The target is an archaeal nucleotidyltransferase domain-containing protein, possibly just one domain of it.

Target sequence: MSKRKTSTISIKQMLEEIKTRLVSTFDPKKIILFGSYAWGDPREASDLDLYIIMKSADPPHRRTVKVVDILWDLLEEQDMDILVVTPEELETQLHKGDPFVKEIIERGEILYERDNE

Starting binder: RSSSSARKFLLELLEEFFYEFEENLPEIFRAFFSDERFGGHPSDSYLYYRIHRFFFRFLRRLIRLLR

Structure prediction before any mutation:
């Protein structure tokens, strides 16, 4: 009859769709995949962990709500966690020597980077 | 099956939860991360990520209940 349309799409398809929506909606500077899908064993991974760098006048909670809204149907199918920071916030954390942010930047997989910086 | 109204309601509830979380992070930190597993001081960004991940997993469960 039909495929299992409601169970799962491939991780590659999921990431491409997320990238397409985020880029078209928010014009981010960079999207970074981190955590188990980037530096662990993908076969055992459960969450897609994304770090999005974009300019925004919104406080963090509003950025999160906007992202959840555009990814709503994908969140039904896949655990993910999405952190949205501004370039200024990123620079602040890097200057403080934050080891978590440093690991994301150094070991993460860049899914998208806006040209022309 | 979720509707547009249910989605809107959940997004508003989520906004309230994240807003309260951001305003009360030191208190949540004291209650949630007081055990010995974090013997050193975790970075603020890591703490934020861990709590954020918890809420995202909780959110997904709510979305699926509305299906």
């Amino acid at each position: 009859m039909s495929k299992r349309k409601t169970s799962t799409i491939s991780i590659k398809q999921m990431l491409e769709e997320i990238k397409t929506r985020l880029v078209s909606t928010f014009d981010p500077k960079k999207i970074i995949l981190f955590g188990s899908y980037a530096w662990g064993d993908p076969r055992e991974a459960s969450d897609l962990d994304l770090y999005i760098i974009m300019k925004s006048a919104d406080p963090p909670h509003r950025r999160t709500v906007k992202v959840v809204d555009i990814l709503w149907d994908l969140l039904e199918e896949q655990d993910m966690d999405i952190l949205v920071v501004t370039p200024e916030e990123l620079e602040t954390q890097l200057h403080k020597g934050d080891p978590f942010v440093k690991e994301i930047i150094e070991r993460g997989e860049i899914l998208y980077e806006r040209d022309n910086e | 099956r979720s509707s547009s109204s249910a989605r809107k309601f959940l997004l508003e509830l989520l906004e309230e939860f994240f807003y309260e979380f951001e305003e009360n992070l030191p208190e949540i930190f004291r209650a949630f991360f007081s055990d010995e597993r974090f013997g050193g001081h975790p970075s603020d960004s890591y703490l934020y990520y861990r709590i954020h991940r918890f809420f995202f997993r909780f959110l997904r469960r709510l979305i699926r209940l509305l299906r």

Every structure and outcome here is a model's prediction, and none comes from a laboratory measurement.

## Trial 1: R60H

Problem: In the starting binder, our reference, R60 in helix 2 forms a salt bridge with target D79, hydrogen-bonds to the L75 and E77 backbones, and contacts L75, Q78 and D79. What does R60H do?

Solution: The mutation is expected to make little difference, so the reference stays. H60 touches target L75 and D79 and hydrogen-bonds to the L75 and M80 backbones. Binder R64 picks up the D79 salt bridge, which may compensate.

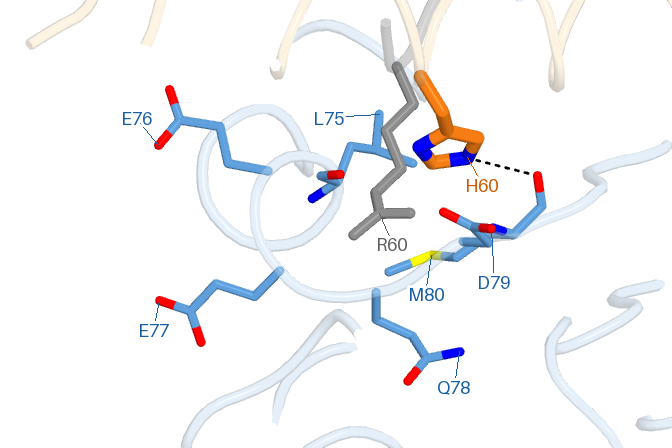
R60H beside target L75 to M80, with the old side chain gray, the new one orange and target residues blue. In every panel, a dashed line is a polar contact in that particular model; some don't hold up in repeat predictions, and the text doesn't count them.

## Trial 2: E22K+S45D

Problem: E22 in helix 1 lies against target P60 and H61, hydrogen-bonding to the H61 side chain and backbone. S45 in helix 2 hydrogen-bonds to target Q93 and D98. How does E22K+S45D fare?

Solution: The pair is expected to hurt. The model cannot place the binder reliably, leaving no contacts to interpret. Lysine cannot accept hydrogen bonds as glutamate does, and aspartate could repel target D98, so either may be responsible.

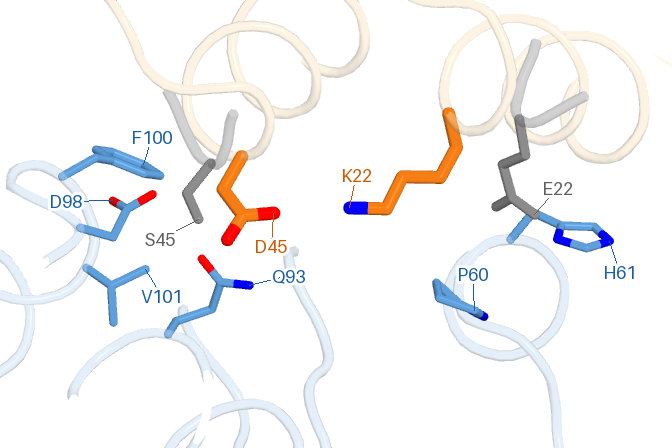
E22K and S45D with target P60, H61, Q93, D98, F100 and V101.

## Trial 3: R7L

Problem: R7 in helix 1 rests on target W72 and holds D69 through a salt bridge and a backbone hydrogen bond. What follows from R7L?

Solution: This mutation is expected to hurt. L7 touches target V68 and W72 but cannot make the polar links to D69, and binder L10 and L11 lose W72. The positive charge probably helps position this end of the helix.

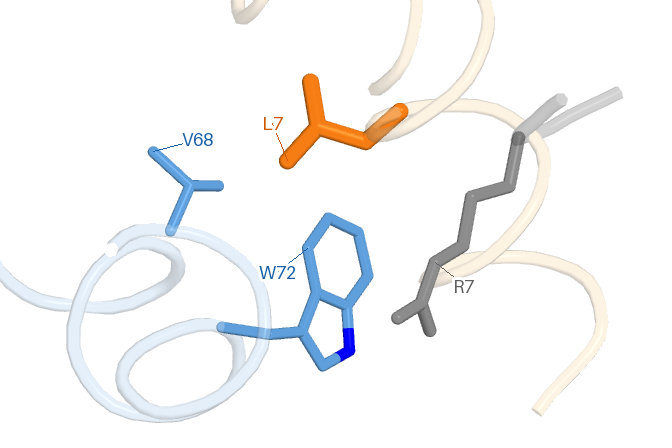
R7L near target V68 and W72, with the old binder superimposed on the new pose.

## Trial 4: E22M+I63A

Problem: E22 hydrogen-bonds to target H61, while I63 in helix 2 sits against target W72, L75 and E76. What is the effect of E22M+I63A?

Solution: Together they are expected to hurt. M22 has no lasting contact with the target, and A63 reaches only W72. Lost hydrogen bonds and reduced nonpolar packing are both plausible causes.

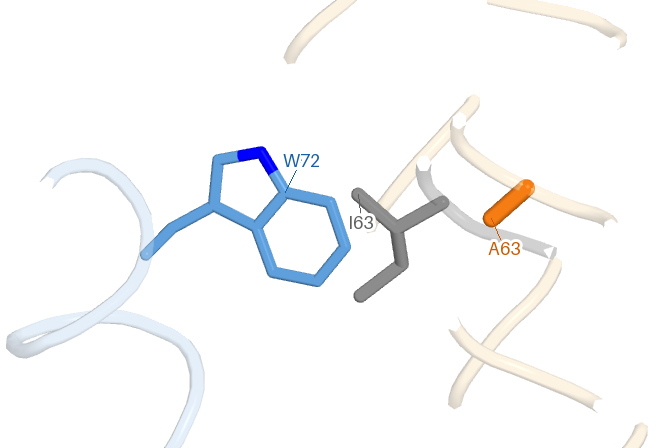
I63A near target W72, with the old binder overlaid on the new pose.

## Trial 5: L10I+F18L

Problem: In helix 1, L10 touches target W72, and F18 touches target H61 and T64. Does L10I+F18L matter?

Solution: No real change is expected, and the reference stands. Both new residues keep the same partners, suggesting that medium-sized nonpolar side chains suffice here.

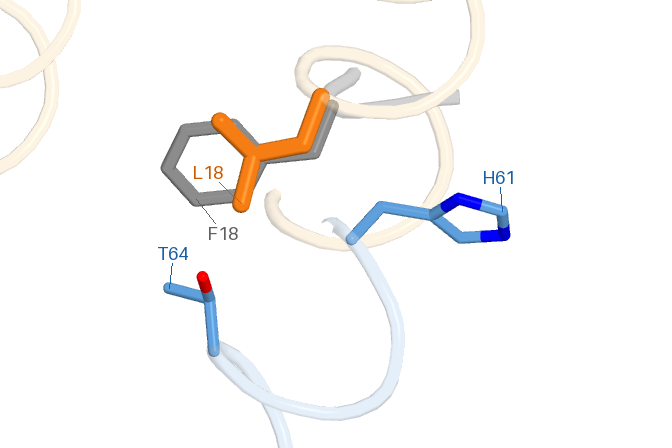
F18L beside target H61 and T64.

## Trial 6: R7K+R60H

Problem: R7 pairs with target D69 and rests on W72, while R60 pairs with target D79. How does R7K+R60H compare?

Solution: The pair is expected to be neutral and is not kept. Unlike leucine, K7 preserves the salt bridge and backbone hydrogen bond to D69, supporting a role for charge. H60 again bonds to the target's L75 and M80 backbones as binder R64 takes over D79.

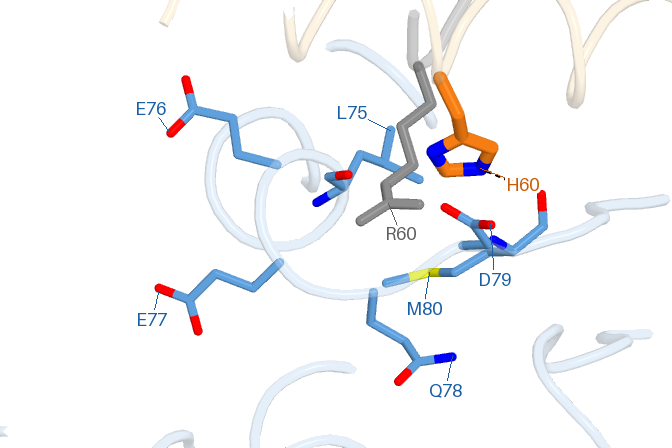
R60H with target L75 to M80.

## Trial 7: Y19E+D44N

Problem: Y19 in helix 1 contacts target H61, and D44 in helix 2 only grazes target K96 and D98. What does Y19E+D44N bring?

Solution: It is expected neither to help nor to hurt, so the reference remains. E19 still touches target H61, and N44 makes no persistent contact. Neither original side chain appears essential.

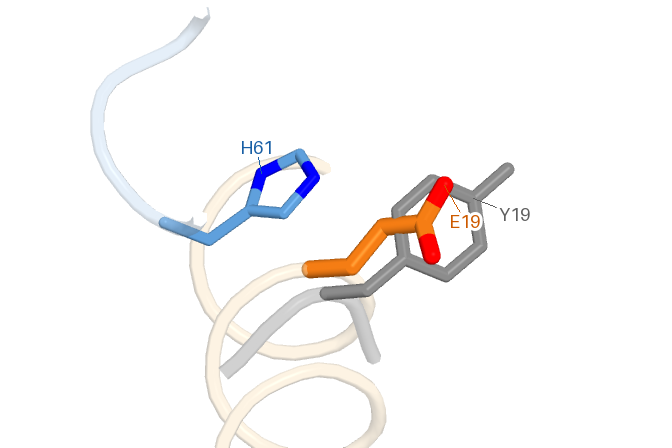
Y19E next to target H61.

## Trial 8: R7L+Y49M

Problem: R7 links to target D69. Y49 in helix 2 nestles among target F34, D49, D81, L83 and F100, hydrogen-bonding to D49. What happens with R7L+Y49M?

Solution: This combination is expected to hurt badly, and no dependable pose emerges. R7L alone costs less, so Y49M probably adds damage. Methionine lacks the ring and hydroxyl that seem to suit this partly oily, partly acidic site.

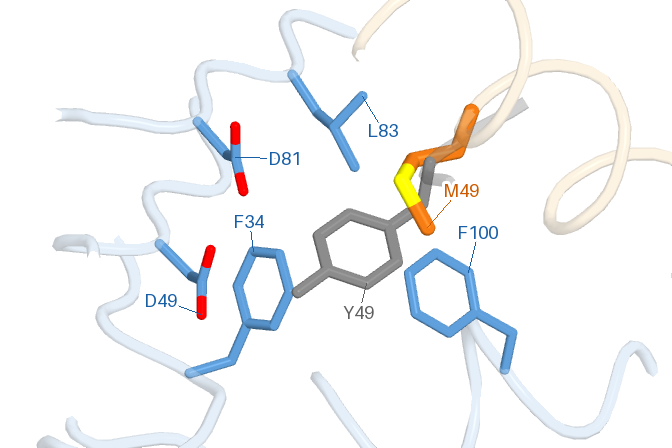
Y49M with target F34, D49, D81, L83 and F100.

## Trial 9: F18L+R53L

Problem: F18 lies on target H61 and T64, and R53 in helix 2 lies on target D81. What comes of F18L+R53L?

Solution: Little change is expected, and neither mutation is adopted. L18 keeps its partners, while L53 touches target D47 and D81. R53 has no salt bridge to lose, which may explain why its charge seems dispensable.

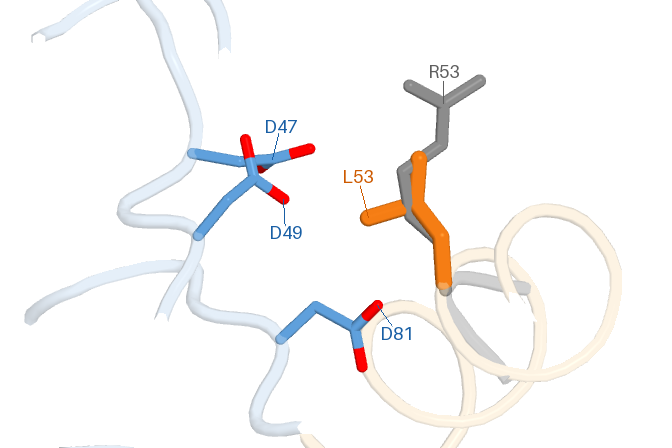
R53L near target D47, D49 and D81.

## Trial 10: L11V+S45Q

Problem: L11 in helix 1 contacts target V65, V68, D69 and W72, and S45 hydrogen-bonds to target Q93 and D98. How does L11V+S45Q perform?

Solution: The expected effect is neutral, leaving the reference in place. V11 retains only target W72, while Q45 touches Q93, D98 and V101 without the hydrogen bonds. The contacts do not explain why these losses cost so little.

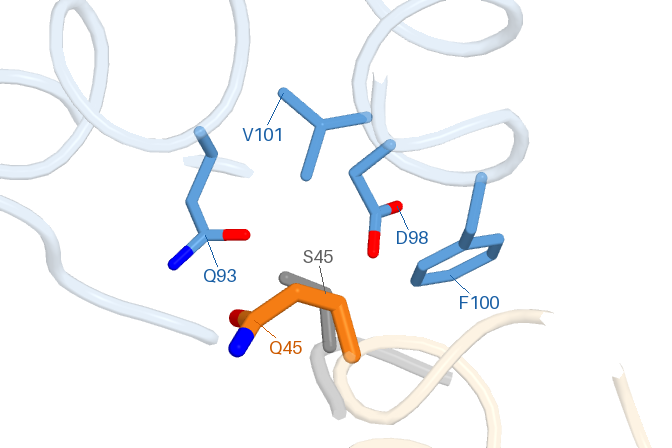
S45Q with target Q93, D98, F100 and V101.

## Trial 11: R60M

Problem: R60 makes a salt bridge to target D79 and hydrogen bonds to the nearby backbone. What does the nonpolar substitution R60M do?

Solution: It is expected to leave things much as they are, and is not kept. M60 lies against target L75 and D79, while binder R64 assumes the D79 salt bridge and the L75 backbone bond. A neighboring arginine can apparently cover for this one.

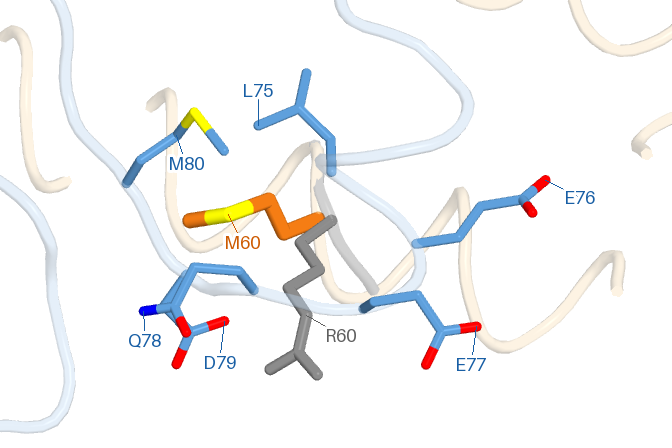
R60M beside target L75 to M80.

## Trial 12: S2V+Y19R

Problem: S2, in the binder's N-terminal loop, has no stable target contact, and Y19 touches target H61. What is the result of S2V+Y19R?

Solution: The pair is expected to help and becomes the reference. The V2 backbone hydrogen-bonds to target E76, binder R1 gains a salt bridge with E77, and R19 still touches H61. A better-anchored N-terminus may be the reason, though neither mutation is tested alone.

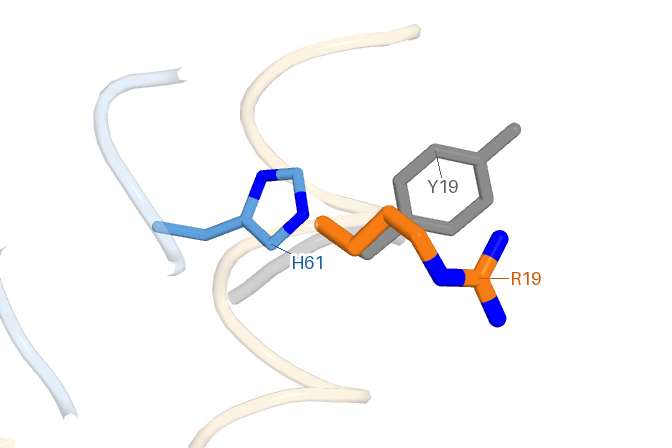
Y19R next to target H61.

## Trial 13: R60H

Problem: In this reference, R60 pairs with target D79, touches Q78 and hydrogen-bonds to the L75 backbone. What does R60H do in this setting?

Solution: Here it is expected to help, and it joins the reference. H60 hydrogen-bonds to target D79 and the L75 and M80 backbones, while binder V2 gains contact with E76. The D79 hydrogen bond, absent in the neutral histidine trials, may explain the gain, which seems to depend on the surrounding sequence.

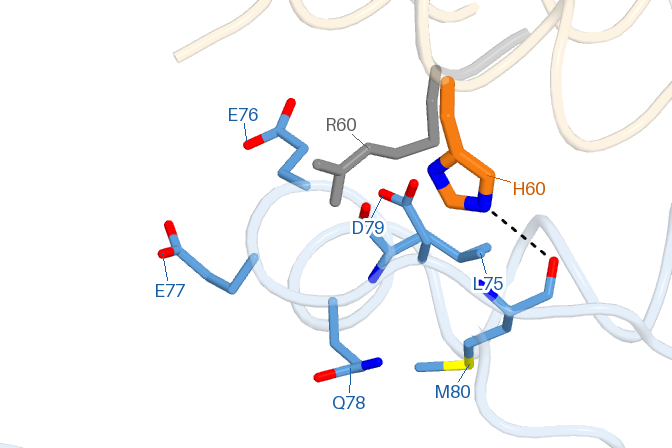
R60H among target residues L75 to M80.

## Trial 14: L11R+R19Y

Problem: L11 now contacts target V68, D69 and W72, and R19 contacts target H61. How does L11R+R19Y turn out?

Solution: These mutations are expected to hurt severely. R11 touches target V65 and forms a salt bridge with D69 but leaves V68 and W72, and binder R7 loses its D69 bridge. Y19 keeps H61. Since the starting binder accommodates Y19, a charge intruding on a nonpolar patch is the likelier cause, though it is not isolated.

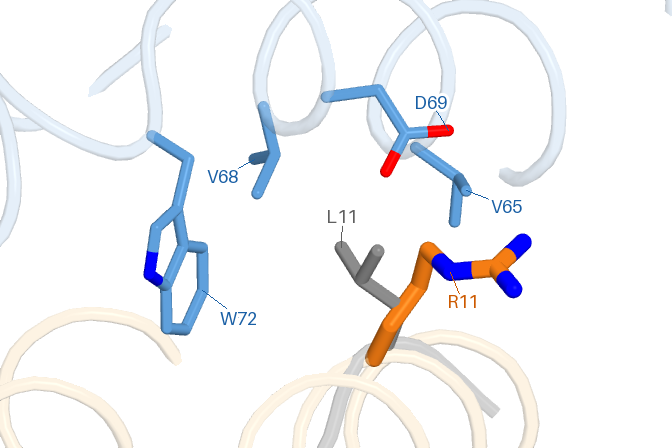
L11R with target V65, V68, D69 and W72.

## Trial 15: F18L+H52Y

Problem: F18 touches target H61 and T64. H52 in helix 2 rests on target L83 and hydrogen-bonds to the I82 backbone. What does F18L+H52Y do?

Solution: The combination is expected to help, and both mutations enter the reference. L18 keeps its partners. Y52 gives up the hydrogen bond but spans target T64 and L83, and binder L14 gains V65. F18L appears earlier in neutral pairs, so better filling by tyrosine is a plausible but unproven explanation.

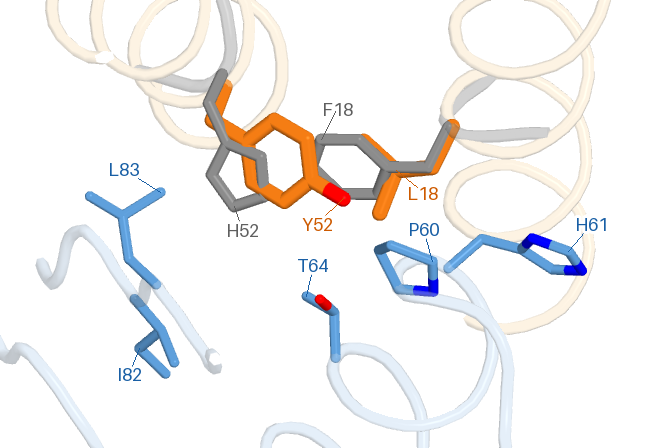
F18L and H52Y with target P60, H61, T64, I82 and L83.

## Trial 16: E22Y+I63W

Problem: E22 touches target P60 and hydrogen-bonds to H61, while I63 contacts target W72 and E76. What is the effect of E22Y+I63W?

Solution: The pair is expected to hurt greatly. Y22 touches target P60 and H61 without the hydrogen bonds. W63 keeps W72 and hydrogen-bonds to E76, but binder V2 loses its E76 bond. Every variant replacing E22 fares poorly, hinting that glutamate matters, although each carries a second mutation and the bulk of W63 could contribute here.

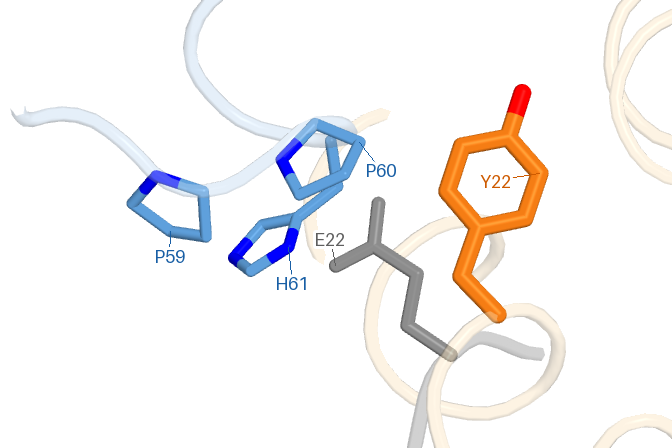
E22Y near target P59, P60 and H61.

## Trial 17: R7K+S45G

Problem: R7 engages target D69 and W72. S45 hydrogen-bonds to target Q93 and D98 and touches F100. How does R7K+S45G compare?

Solution: No appreciable change is expected, so the reference holds. K7 keeps the salt bridge and the W72 contact. G45 retains its backbone bond to target D98, and binder D44 adds another, perhaps making the serine side chain unnecessary.

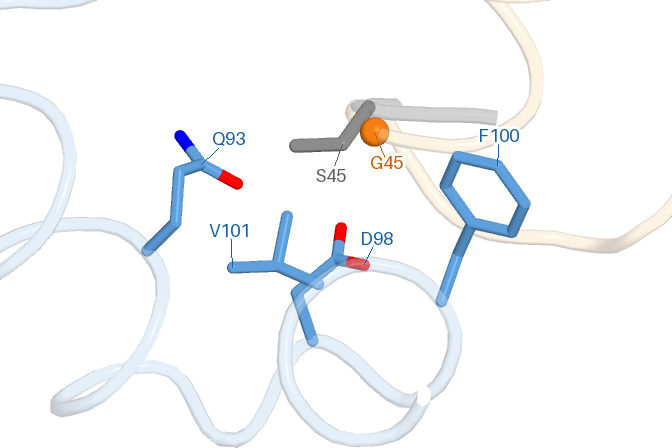
S45G with target Q93, D98, F100 and V101.

## Trial 18: R7K+Y46F

Problem: R7 pairs with target D69 and rests on W72, and Y46 in helix 2 lies against target F100. What does R7K+Y46F change?

Solution: The expected effect is again neutral, and the reference is retained. K7 keeps the salt bridge and W72, and F46 stays on F100. The ring at position 46 appears sufficient without its hydroxyl.

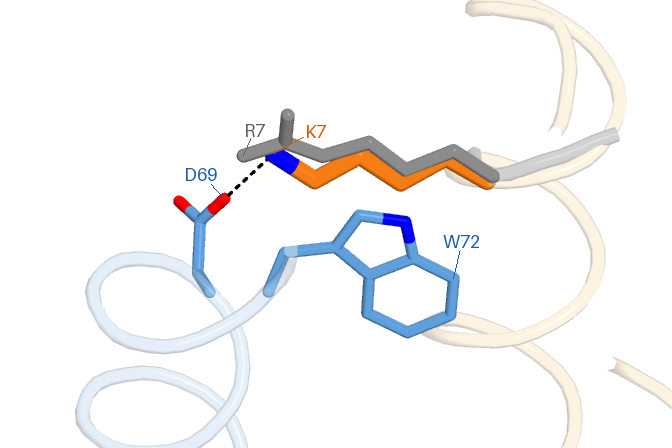
R7K beside target D69 and W72.

## What the predictions favor

The best design, from trial 15, carries S2V+F18L+Y19R+H52Y+R60H. It is predicted to be far better than the starting binder, with a confidently modelled interface.

Final binder: RVSSSARKFLLELLEEFLREFEENLPEIFRAFFSDERFGGHPSDSYLYYRIYRFFFRFLHRLIRLLR

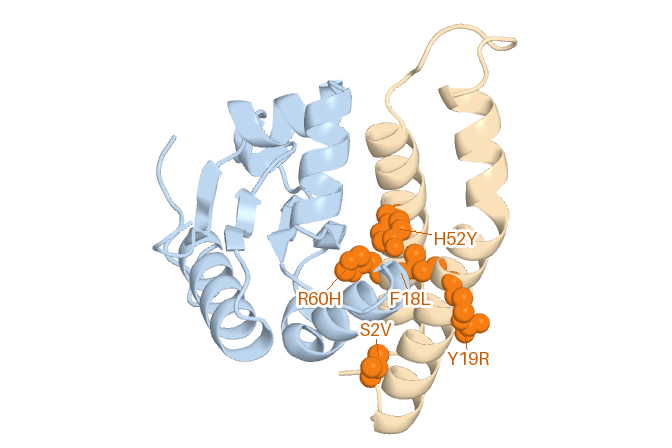
The final complex, with the target pale blue, the binder pale orange and side chains that differ from the start as orange spheres.

The predictions favor nonpolar binder residues along the target helix bearing T64, V65, V68 and W72. Binder L10, L11, L14, L18, F56, L59 and I63 cover this face, and modest swaps at 10, 11 and 18 are tolerated. Polar anchors flank it: arginine or lysine at 7 for target D69, and glutamate at 22 for target H61.

On binder helix 2, the favored residues are tyrosine at 49 for the target's F34, D49, L83 and F100 site, tyrosine at 52 over target T64 and L83, and an aromatic ring at 46 against target F100. Histidine at 60 suits the target's D79 loop once V2 and R19 are present, with binder R64 supplying the salt bridge. Positions 19, 44, 45 and 53 appear more permissive.

The clearest thing to avoid is trading the positive charge at 7 for leucine. On the evidence of paired mutations, the predictions also disfavor arginine at 11, replacing E22 or Y49, aspartate at 45, and either alanine or tryptophan at 63.